# Designing a minibinder against a mixed greasy and charged site

The target is glutamate-ammonia-ligase adenylyltransferase from Gammaproteobacteria, possibly one domain of it. The site poses a mixed problem: exposed aromatic and aliphatic side chains sit among arginines, a lysine and a few acids. A binder has to cover the greasy parts while giving the charged and polar groups suitable partners. All structures and outcomes below are computed, not measured, so real binding could differ from what the models predict.

Target sequence: MATLRQSKKLDNFTRRYLYGLAILATAGVIWWLSTLDFRVGELNNLLAEDPQLAAYPYTFRVISLENGVARMSSPRSARMSAIRGLRVMFPALVDASVDSEQMTAAQKELARLQFHAAQLISEQDDVKRVLWELDTRWLGSHGIYIQ

Starting binder sequence: DESRYENYGPYMMIDISEETAEKLLAKAEENPELLEELAKKFGFEDEYENGNLSFIEINGEPYVLAKFEDEDGDPFYAIIPADELN

Predicted structure:
Amino acid sequence: MATLRQSKKLDNFTRRYLYGLAILATAGVIWWLSTLDFRVGELNNLLAEDPQLAAYPYTFRVISLENGVARMSSPRSARMSAIRGLRVMFPALVDASVDSEQMTAAQKELARLQFHAAQLISEQDDVKRVLWELDTRWLGSHGIYIQ
Amino acid sequence: DESRYENYGPYMMIDISEETAEKLLAKAEENPELLEELAKKFGFEDEYENGNLSFIEINGEPYVLAKFEDEDGDPFYAIIPADELN
Repeated sequence: MATLRQSKKLDNFTRRYLYGLAILATAGVIWWLSTLDFRVGELNNLLAEDPQLAAYPYTFRVISLENGVARMSSPRSARMSAIRGLRVMFPALVDASVDSEQMTAAQKELARLQFHAAQLISEQDDVKRVLWELDTRWLGSHGIYIQ
Repeated sequence: DESRYENYGPYMMIDISEETAEKLLAKAEENPELLEELAKKFGFEDEYENGNLSFIEINGEPYVLAKFEDEDGDPFYAIIPADELN
């Protein structure tokens, strides 16, 4: 009766070494992916805890952090005048002209708070710069549609 | 380090009426090298290439006047303090 010697047997040392490498690689990937999600949440907590930003009708948010570049939401862009968003935020401005004192003051306050939000995020050790992305979801939720 | 420049948004940018923009443009100065530098910093390269950036002074202070186009193709105008580069 022939004994079947069938097995692709790796040496016990080699097999444990390969399992150890696979576990370390998997843990590294899981840790790296988890830290990315966690940092965006932490950055948004920083913004939410700021009294000036928390009181403002528009919520500046971090959308992503990749390679030290934080993308943040903005109610304005080169394709979207701030005036439309300000009228949504402040109904008293609906009839204010672009050059009015009250609209100019509102624009200055928006710029100040947007700059303040960027400063809070750029002060973080893992943030090299801030880029702005138009908040089309917020605009759309208020009837301002972007193609 | 250009990687530290912010695209469009956090600088003091104030929308103005077309009437006010035309008054300011009448006093526009030629400074194409500075306008190109500002366009790169703020992400306004399209506006620069289209001739929609102008260098102006208001009470001795330098500004960039920009003409933008919204999604409907309607123009809007803004001023930006030029010393935000420094």

The 86-residue binder meets the target mainly through its long N-terminal loop, with help from strands 2 and 3. Each round tests mutations on the running best, which at first is the starting design.

## Round 1: D to L at position 70, E to H at 71, F to I at 76

On strand 2, D70 grazes the target's R79. In the loop that follows, E71 packs on R79 and I146 and forms a salt bridge with R79. F76, on strand 3, packs on target residues A78, R79, M80 and S81.

Predicted binding is much weaker, and the running best stays as it was. The model settles on no pose it trusts, so there are no new contacts to read. Losing the acid at 70, close to a target arginine, may contribute.

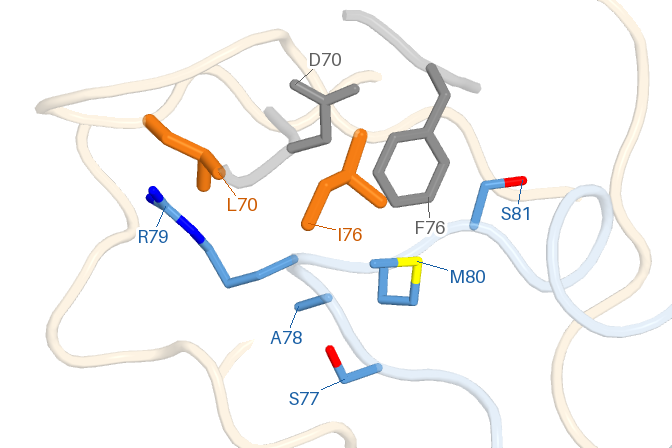
Close-up of F to I at position 76 and D to L at position 70, laid onto the earlier design's pose, with the old side chains gray, the new ones orange and target residues S77 to S81 blue. These views use one predicted model apiece and draw its polar contacts as dashes; the text counts only contacts that most of the models share.

## Round 2: S to E at position 3, P to S at 10, F to Y at 76

S3 has no steady target contact. P10, in the same N-terminal loop, packs on the target's F115 and W132, and F76 still covers A78 through S81.

Predicted binding is reduced, so the mutations are dropped. S10 trades its packing for a hydrogen bond to W132. Y76 bonds to the backbone of S77 and A78 but no longer packs on R79 or M80, and E71 loses its hold on R79. E3 now lies against the target's E133, and this pairing of like charges is one plausible cost.

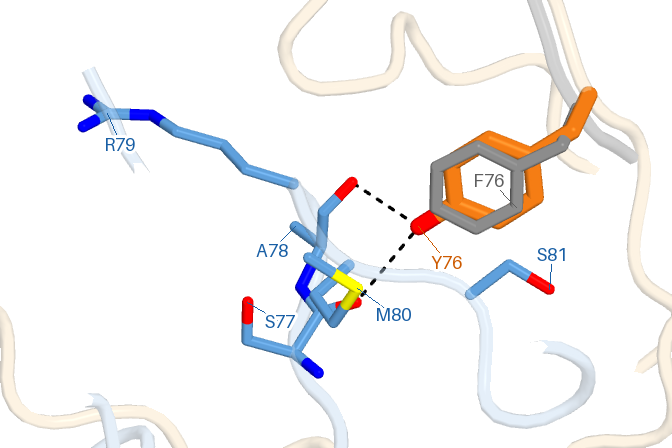
F to Y at position 76, beside target residues S77, A78, R79, M80 and S81.

## Round 3: M to Y at position 12, D to E at 15

Both positions are in the N-terminal loop. M12 grazes the target's K108 and A111. D15 does more: a salt bridge with R76, side-chain hydrogen bonds to S81 and to the backbone of A82, packing on I83, and a bond from its own backbone to Q107.

Predicted binding is about the same, and the running best is kept. E15 loses the R76 salt bridge but retains its other bonds and adds packing on S81, which may balance the account. Y12 only brushes A111 and F115.

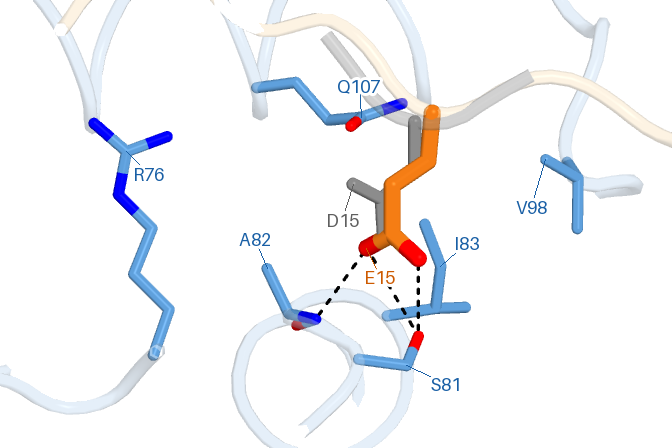
D to E at position 15, with target residues R76, S81, A82, I83, V98 and Q107.

## Round 4: I to S at position 16, E to N at 69

I16, in the loop, lightly touches the target's V98 and D99. E69, on strand 2, does the same to A78 and R79.

This pair makes predicted binding far weaker, and neither mutation is kept. The modelled complex has no dependable pose. Serine offers less nonpolar surface beside V98 than isoleucine does, a possible factor that this round cannot separate from the change at 69.

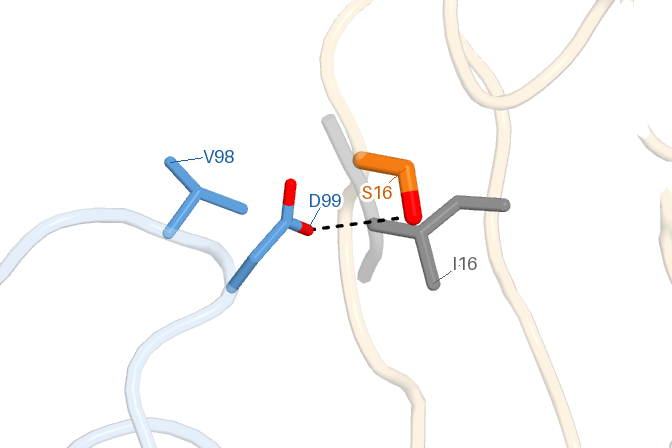
I to S at position 16, near target residues V98 and D99.

## Round 5: N to G at position 7, D to E at 15

N7 packs on the target's L131 from the N-terminal loop. D15 has the contacts described in round 3, and its change to E returns here with a different partner.

Predicted binding is stronger, and both mutations enter the running best. The pose shifts. G7 merely grazes W132, and E15 makes the same contacts as in round 3. Meanwhile Y8 packs on R76, while Y11 packs on Q114 and bonds to R76 through its backbone. The added aromatic contact probably helps, though the two mutations' shares remain unresolved.

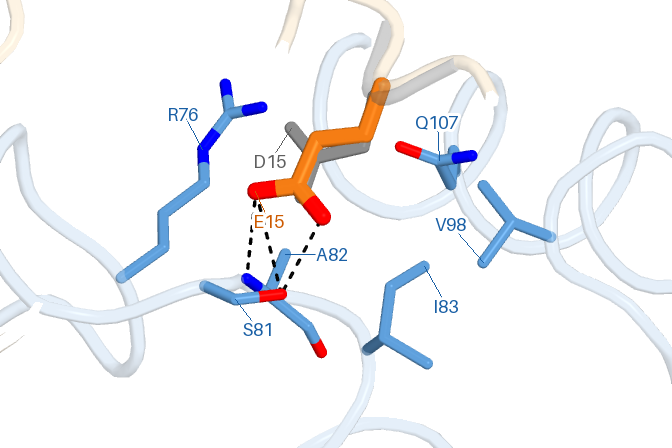
D to E at position 15, with target residues R76, S81, A82, I83, V98 and Q107.

## Round 6: S to G at position 3, I to S at 14, E to Q at 15

S3 still lacks a steady contact. I14 packs on the target's Q107 and K108. Next to it, E15 bonds to S81 and to the backbone of A82, packs on S81 and I83, and uses its backbone to reach Q107.

Predicted binding is weaker, and the running best does not change. The pose moves again. Q15 keeps its bonds to S81 and Q107 but loses the one to A82, and Y8 lets go of R76 and S77. R4 gains packing on E133, which evidently does not compensate. S14 now only grazes Q107 and K108, and its smaller nonpolar surface may be part of the loss.

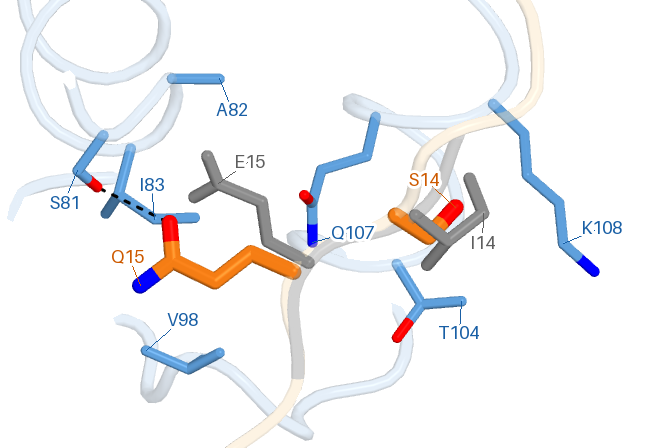
E to Q at position 15 and I to S at position 14, with target residues S81, A82, I83, V98, T104, Q107 and K108.

## Round 7: I to A at position 14, E to D at 15

I14 again starts from its packing on the target's Q107 and K108, and E15 from its bonds to S81, A82 and Q107.

The pair leaves predicted binding much reduced, so it is set aside. No reliable pose emerges. Alanine has less nonpolar surface than isoleucine to lay against the target, which may matter, but the simultaneous change at 15 clouds the reading.

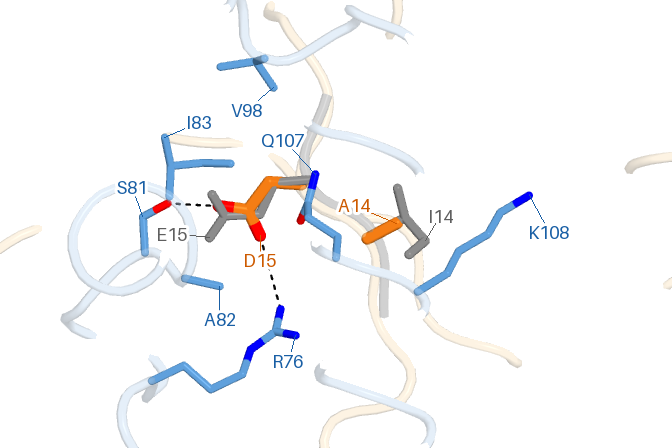
E to D at position 15 and I to A at position 14, near target residues R76, S81, A82, I83, V98, Q107 and K108.

## Round 8: E to S at position 6, E to Q at 15, I to Y at 16

E6 lightly touches the target's W132 and L134. E15 has its usual bonds to S81, A82 and Q107, and I16 grazes V98 and D99.

Predicted binding is far weaker, and none of the three is adopted. Once more the model gives no trustworthy placement. A bulkier, more polar side chain at 16 could disturb the fit near V98, though any of the three may be responsible.

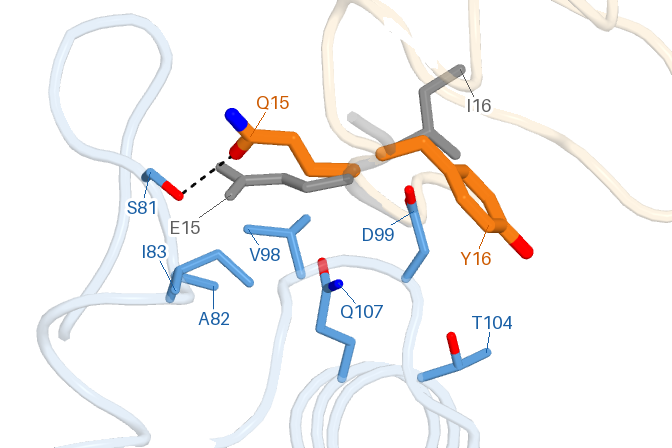
E to Q at position 15 and I to Y at position 16, with target residues S81, A82, I83, V98, D99, T104 and Q107.

## Round 9: E to D at position 15, E to A at 47, D to T at 70

E15 keeps its established contacts. E47, on helix 3, has no steady target contact, and D70, on strand 2, grazes R79.

Predicted binding drops sharply, and the running best stands. D15 loses only its packing on S81, and T70 still grazes R79. The more visible change is at Y11, which loses its backbone bond to R76 and its packing on Q114 and F115. Removing the acid near R79 may also hurt, but the contacts don't fully explain so large a drop.

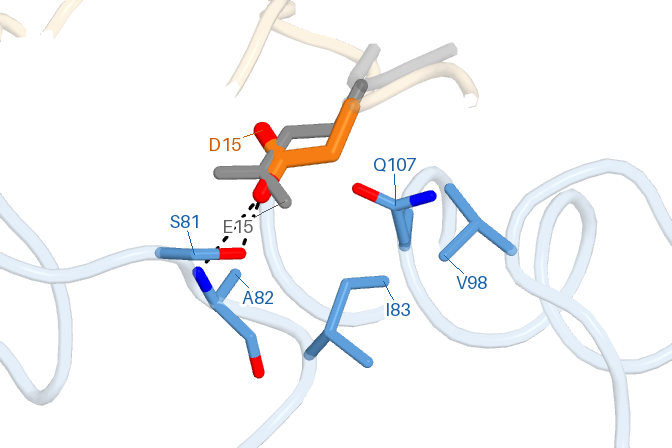
E to D at position 15, with target residues S81, A82, I83, V98 and Q107.

## Round 10: E to D at position 6, Y to H at 11, I to M at 16

E6 and I16 make light contacts, with W132 and L134 and with V98 and D99 respectively. Y11 is busier: it packs on the target's Q114, F115, A118 and W132, bonds to W132 through its side chain, and bonds to R76 through its backbone.

Predicted binding is essentially unchanged, so the running best is retained. H11 keeps only the packing on Q114 and F115, and M16 touches what I16 did. D6 gains a salt bridge with R129 and packs on L131. That new charge pairing may offset the losses at 11.

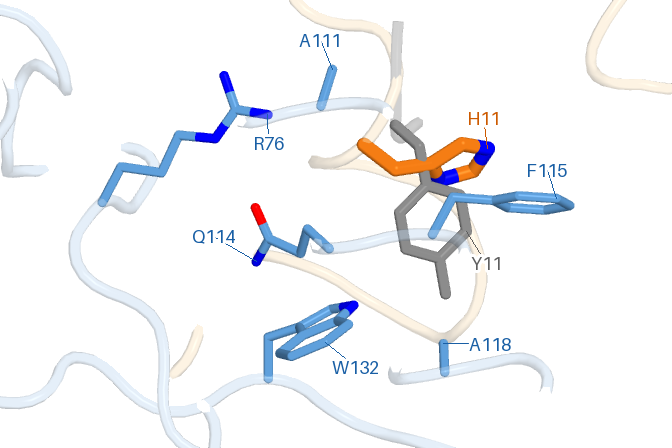
Y to H at position 11, near target residues R76, A111, Q114, F115, A118 and W132.

## Round 11: E to V at position 6, F to S at 68

E6 grazes W132 and L134. F68, on strand 2, packs on the target's A78.

Predicted binding is much weaker, and both mutations are left out. V6 lightly touches S77, A78, L131 and W132 in a shifted pose. E47 gains a salt bridge with R79, but Y11 loses A118 and E15 loses its bond to A82. S68 barely meets A78, and the missing aromatic surface is a reasonable suspect.

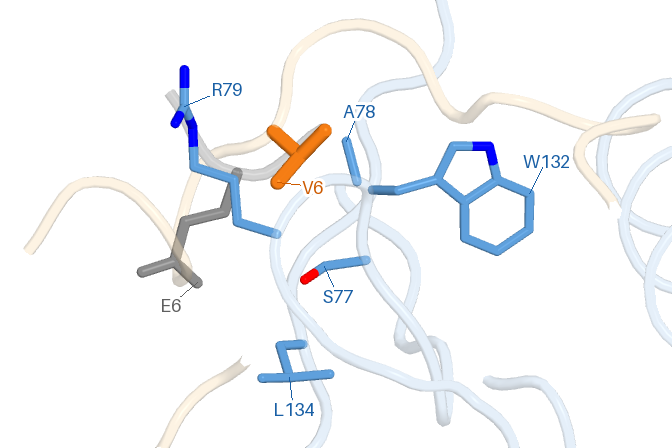
E to V at position 6, with target residues S77, A78, R79, W132 and L134.

## Round 12: I to P at position 14, S to E at 17, E to P at 71

I14 packs on the target's Q107 and K108. S17, just before helix 1, bonds to D99 through both side chain and backbone. E71 now only grazes R79, I146 and Q147.

Predicted binding is far weaker, and the running best is untouched. P14 grazes Q107, P71 packs on M80 and I146, and Y11 loses several contacts. E17 bonds to the backbone of V98 but packs against D99, where two negative charges may repel each other.

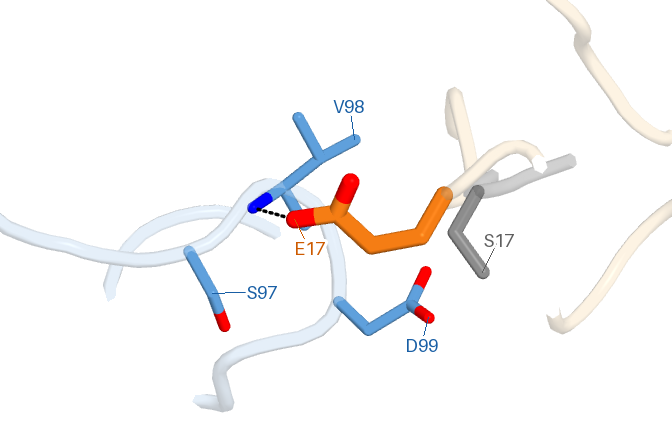
S to E at position 17, beside target residues S97, V98 and D99.

## Round 13: G to F at position 9, M to E at 12, L to F at 38

In the N-terminal loop, G9 has no steady target contact, while M12 packs on K108 and A111. L38, on helix 2, does not touch the target.

Predicted binding is improved, and all three mutations join the running best. The pose shifts: F9 packs on R76, S77 and A78, and Y8 moves to L131 and R129. E12 is left grazing A111, and F38 remains away from the target. New nonpolar surface at 9 likely contributes, though its share is not isolated.

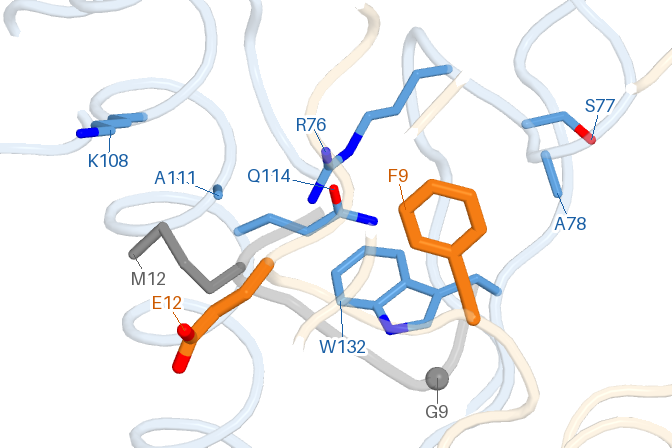
G to F at position 9 and M to E at position 12, with target residues R76, S77, A78, K108, A111, Q114 and W132.

## Round 14: G to E at position 43, F to Y at 68

G43, in a loop, bonds to the target's R79 through its backbone. F68 packs on A78.

Predicted binding is weaker, and the mutations are not carried forward. E43 has no steady contact, while Y68 still packs on A78. Y8 loses R129 and L131, F9 loses A78, and E71 gains Q147. These shifts accompany the decline without showing which mutation drives it.

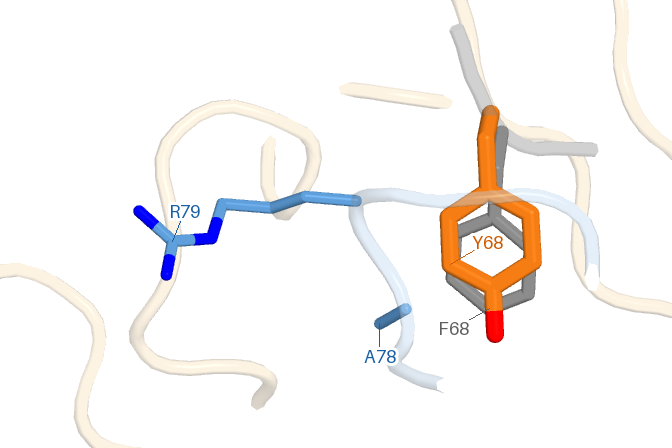
F to Y at position 68, near target residues A78 and R79.

## Round 15: G to V at position 7, F to L at 9

G7 grazes the target's V130 and W132. F9 packs on R76, S77 and A78.

Predicted binding holds level, and the running best stays in place. V7 packs on W132 and forms a backbone-to-backbone hydrogen bond with it. L9 keeps R76 and reaches W132 but gives up S77 and A78. The gains and losses may simply cancel.

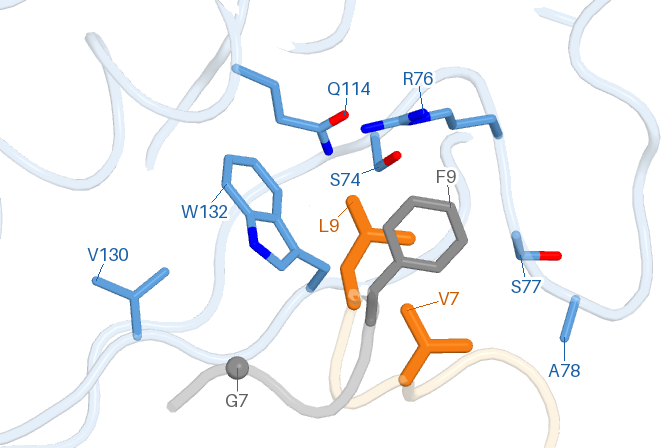
F to L at position 9 and G to V at position 7, with target residues S74, R76, S77, A78, Q114, V130 and W132.

## Round 16: E to K at position 15, I to W at 16, F to W at 68

E15 still bonds to S81, A82 and Q107. I16 grazes V98 and D99, and F68 packs on A78.

Predicted binding is much reduced, so the running best remains. The model finds no confident arrangement. The large ring at 16 may not suit the space by V98, but the round cannot single it out.

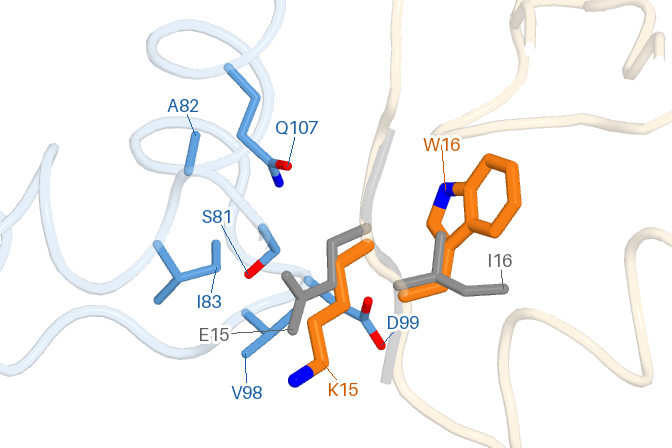
E to K at position 15 and I to W at position 16, with target residues S81, A82, I83, V98, D99 and Q107.

## Round 17: F to Y at position 9, G to A at 43, E to Q at 71

F9 packs on the target's R76, S77 and A78. G43 bonds to R79 through its backbone, and E71 lightly touches a group including R79, M80 and I146.

Predicted binding is stronger, and the running best takes all three. Y9 now bonds to R76 and packs on R76, Q114 and W132. A43 loses its bond, Q71 keeps its light contacts, and Y8 gives up R129 and L131. Tyrosine combines an aromatic ring with a polar hydroxyl, which plausibly suits this mixed patch.

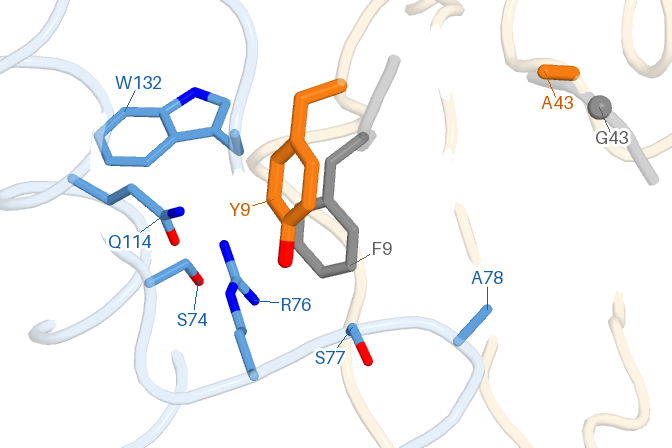
F to Y at position 9 and G to A at position 43, with target residues S74, R76, S77, A78, Q114 and W132.

## Round 18: R to L at position 4, D to Q at 72, F to W at 76

R4 packs on the target's E133 and forms a salt bridge with it. D72 has no steady contact. F76 packs on A78, R79, M80 and S81.

Predicted binding is unchanged, and the running best is kept. W76 covers the same four residues, and Q72 stays clear of the target. L4 loses the salt bridge but packs on R71, L131 and E133, so nonpolar contact may stand in for charge here.

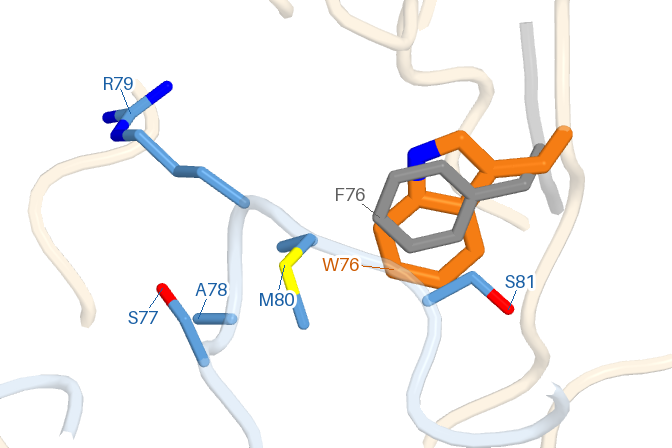
F to W at position 76, over target residues S77, A78, R79, M80 and S81.

## Round 19: E to I at position 15, F to W at 68

E15 bonds to S81, A82 and Q107 and packs on S81 and I83. F68 packs on A78.

Predicted binding is about equal, and neither mutation replaces the existing residue. I15 loses the side-chain bonds but packs on S81, I83 and Q107, and its backbone still bonds to Q107. W68 adds packing on R79. Extra nonpolar contact may make up for the lost polar bonds.

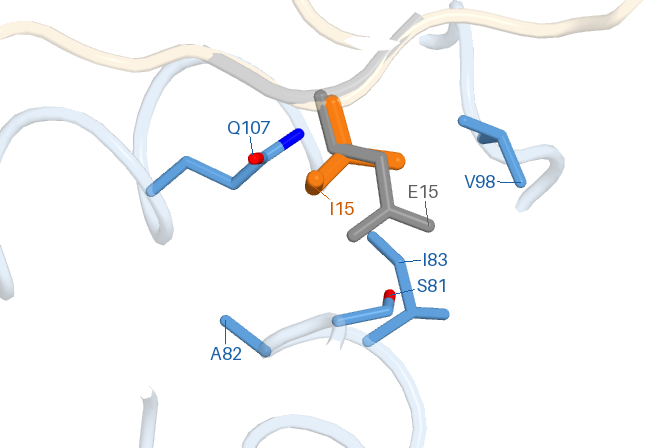
E to I at position 15, with target residues S81, A82, I83, V98 and Q107.

## The overall best

The best design is the running best from round 17. Relative to the start it carries G7, Y9, E12, E15, F38, A43 and Q71. Its predicted binding is far stronger than the starting design's, and its modelled interface is confident. Whether it binds in reality is unknown.

Best binder sequence: DESRYEGYYPYEMIEISEETAEKLLAKAEENPELLEEFAKKFAFEDEYENGNLSFIEINGEPYVLAKFEDQDGDPFYAIIPADELN

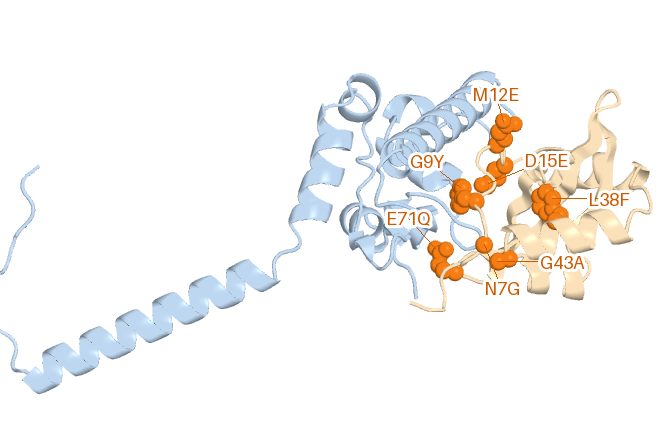
The whole modelled complex, target pale blue and binder pale orange, with side chains that differ from the start as orange spheres.

## What this target wants from a binder

The predictions favor an N-terminal loop that carries most of the interface. Position 9 does best with a sizeable side chain, and tyrosine, which meets R76, Q114 and W132, is in the best design. Y11 covers Q114, F115, A118 and W132, although histidine was tolerated alongside other changes.

At 14, isoleucine is favored against Q107 and K108; serine, alanine and proline appear only in weaker designs. At 16, isoleucine or methionine looks suitable, while serine, tyrosine and tryptophan accompany large losses. Position 15 is subtler: glutamate is in the best design and isoleucine matches it, whereas glutamine and lysine appear only in losing combinations. Small, polar S17 suits D99, and an acid there is best avoided.

On the strands, phenylalanine or tryptophan is favored at 76 for the A78 to S81 stretch. At 68, phenylalanine is the safest choice, with tryptophan giving mixed results. An acid at 70, near R79, also seems worth keeping. Near E133, arginine or leucine at 4 works, but an acid at 3 is a risk.

Most of these mutations were tested in company, so each lesson is a lean in the predictions, not an isolated effect.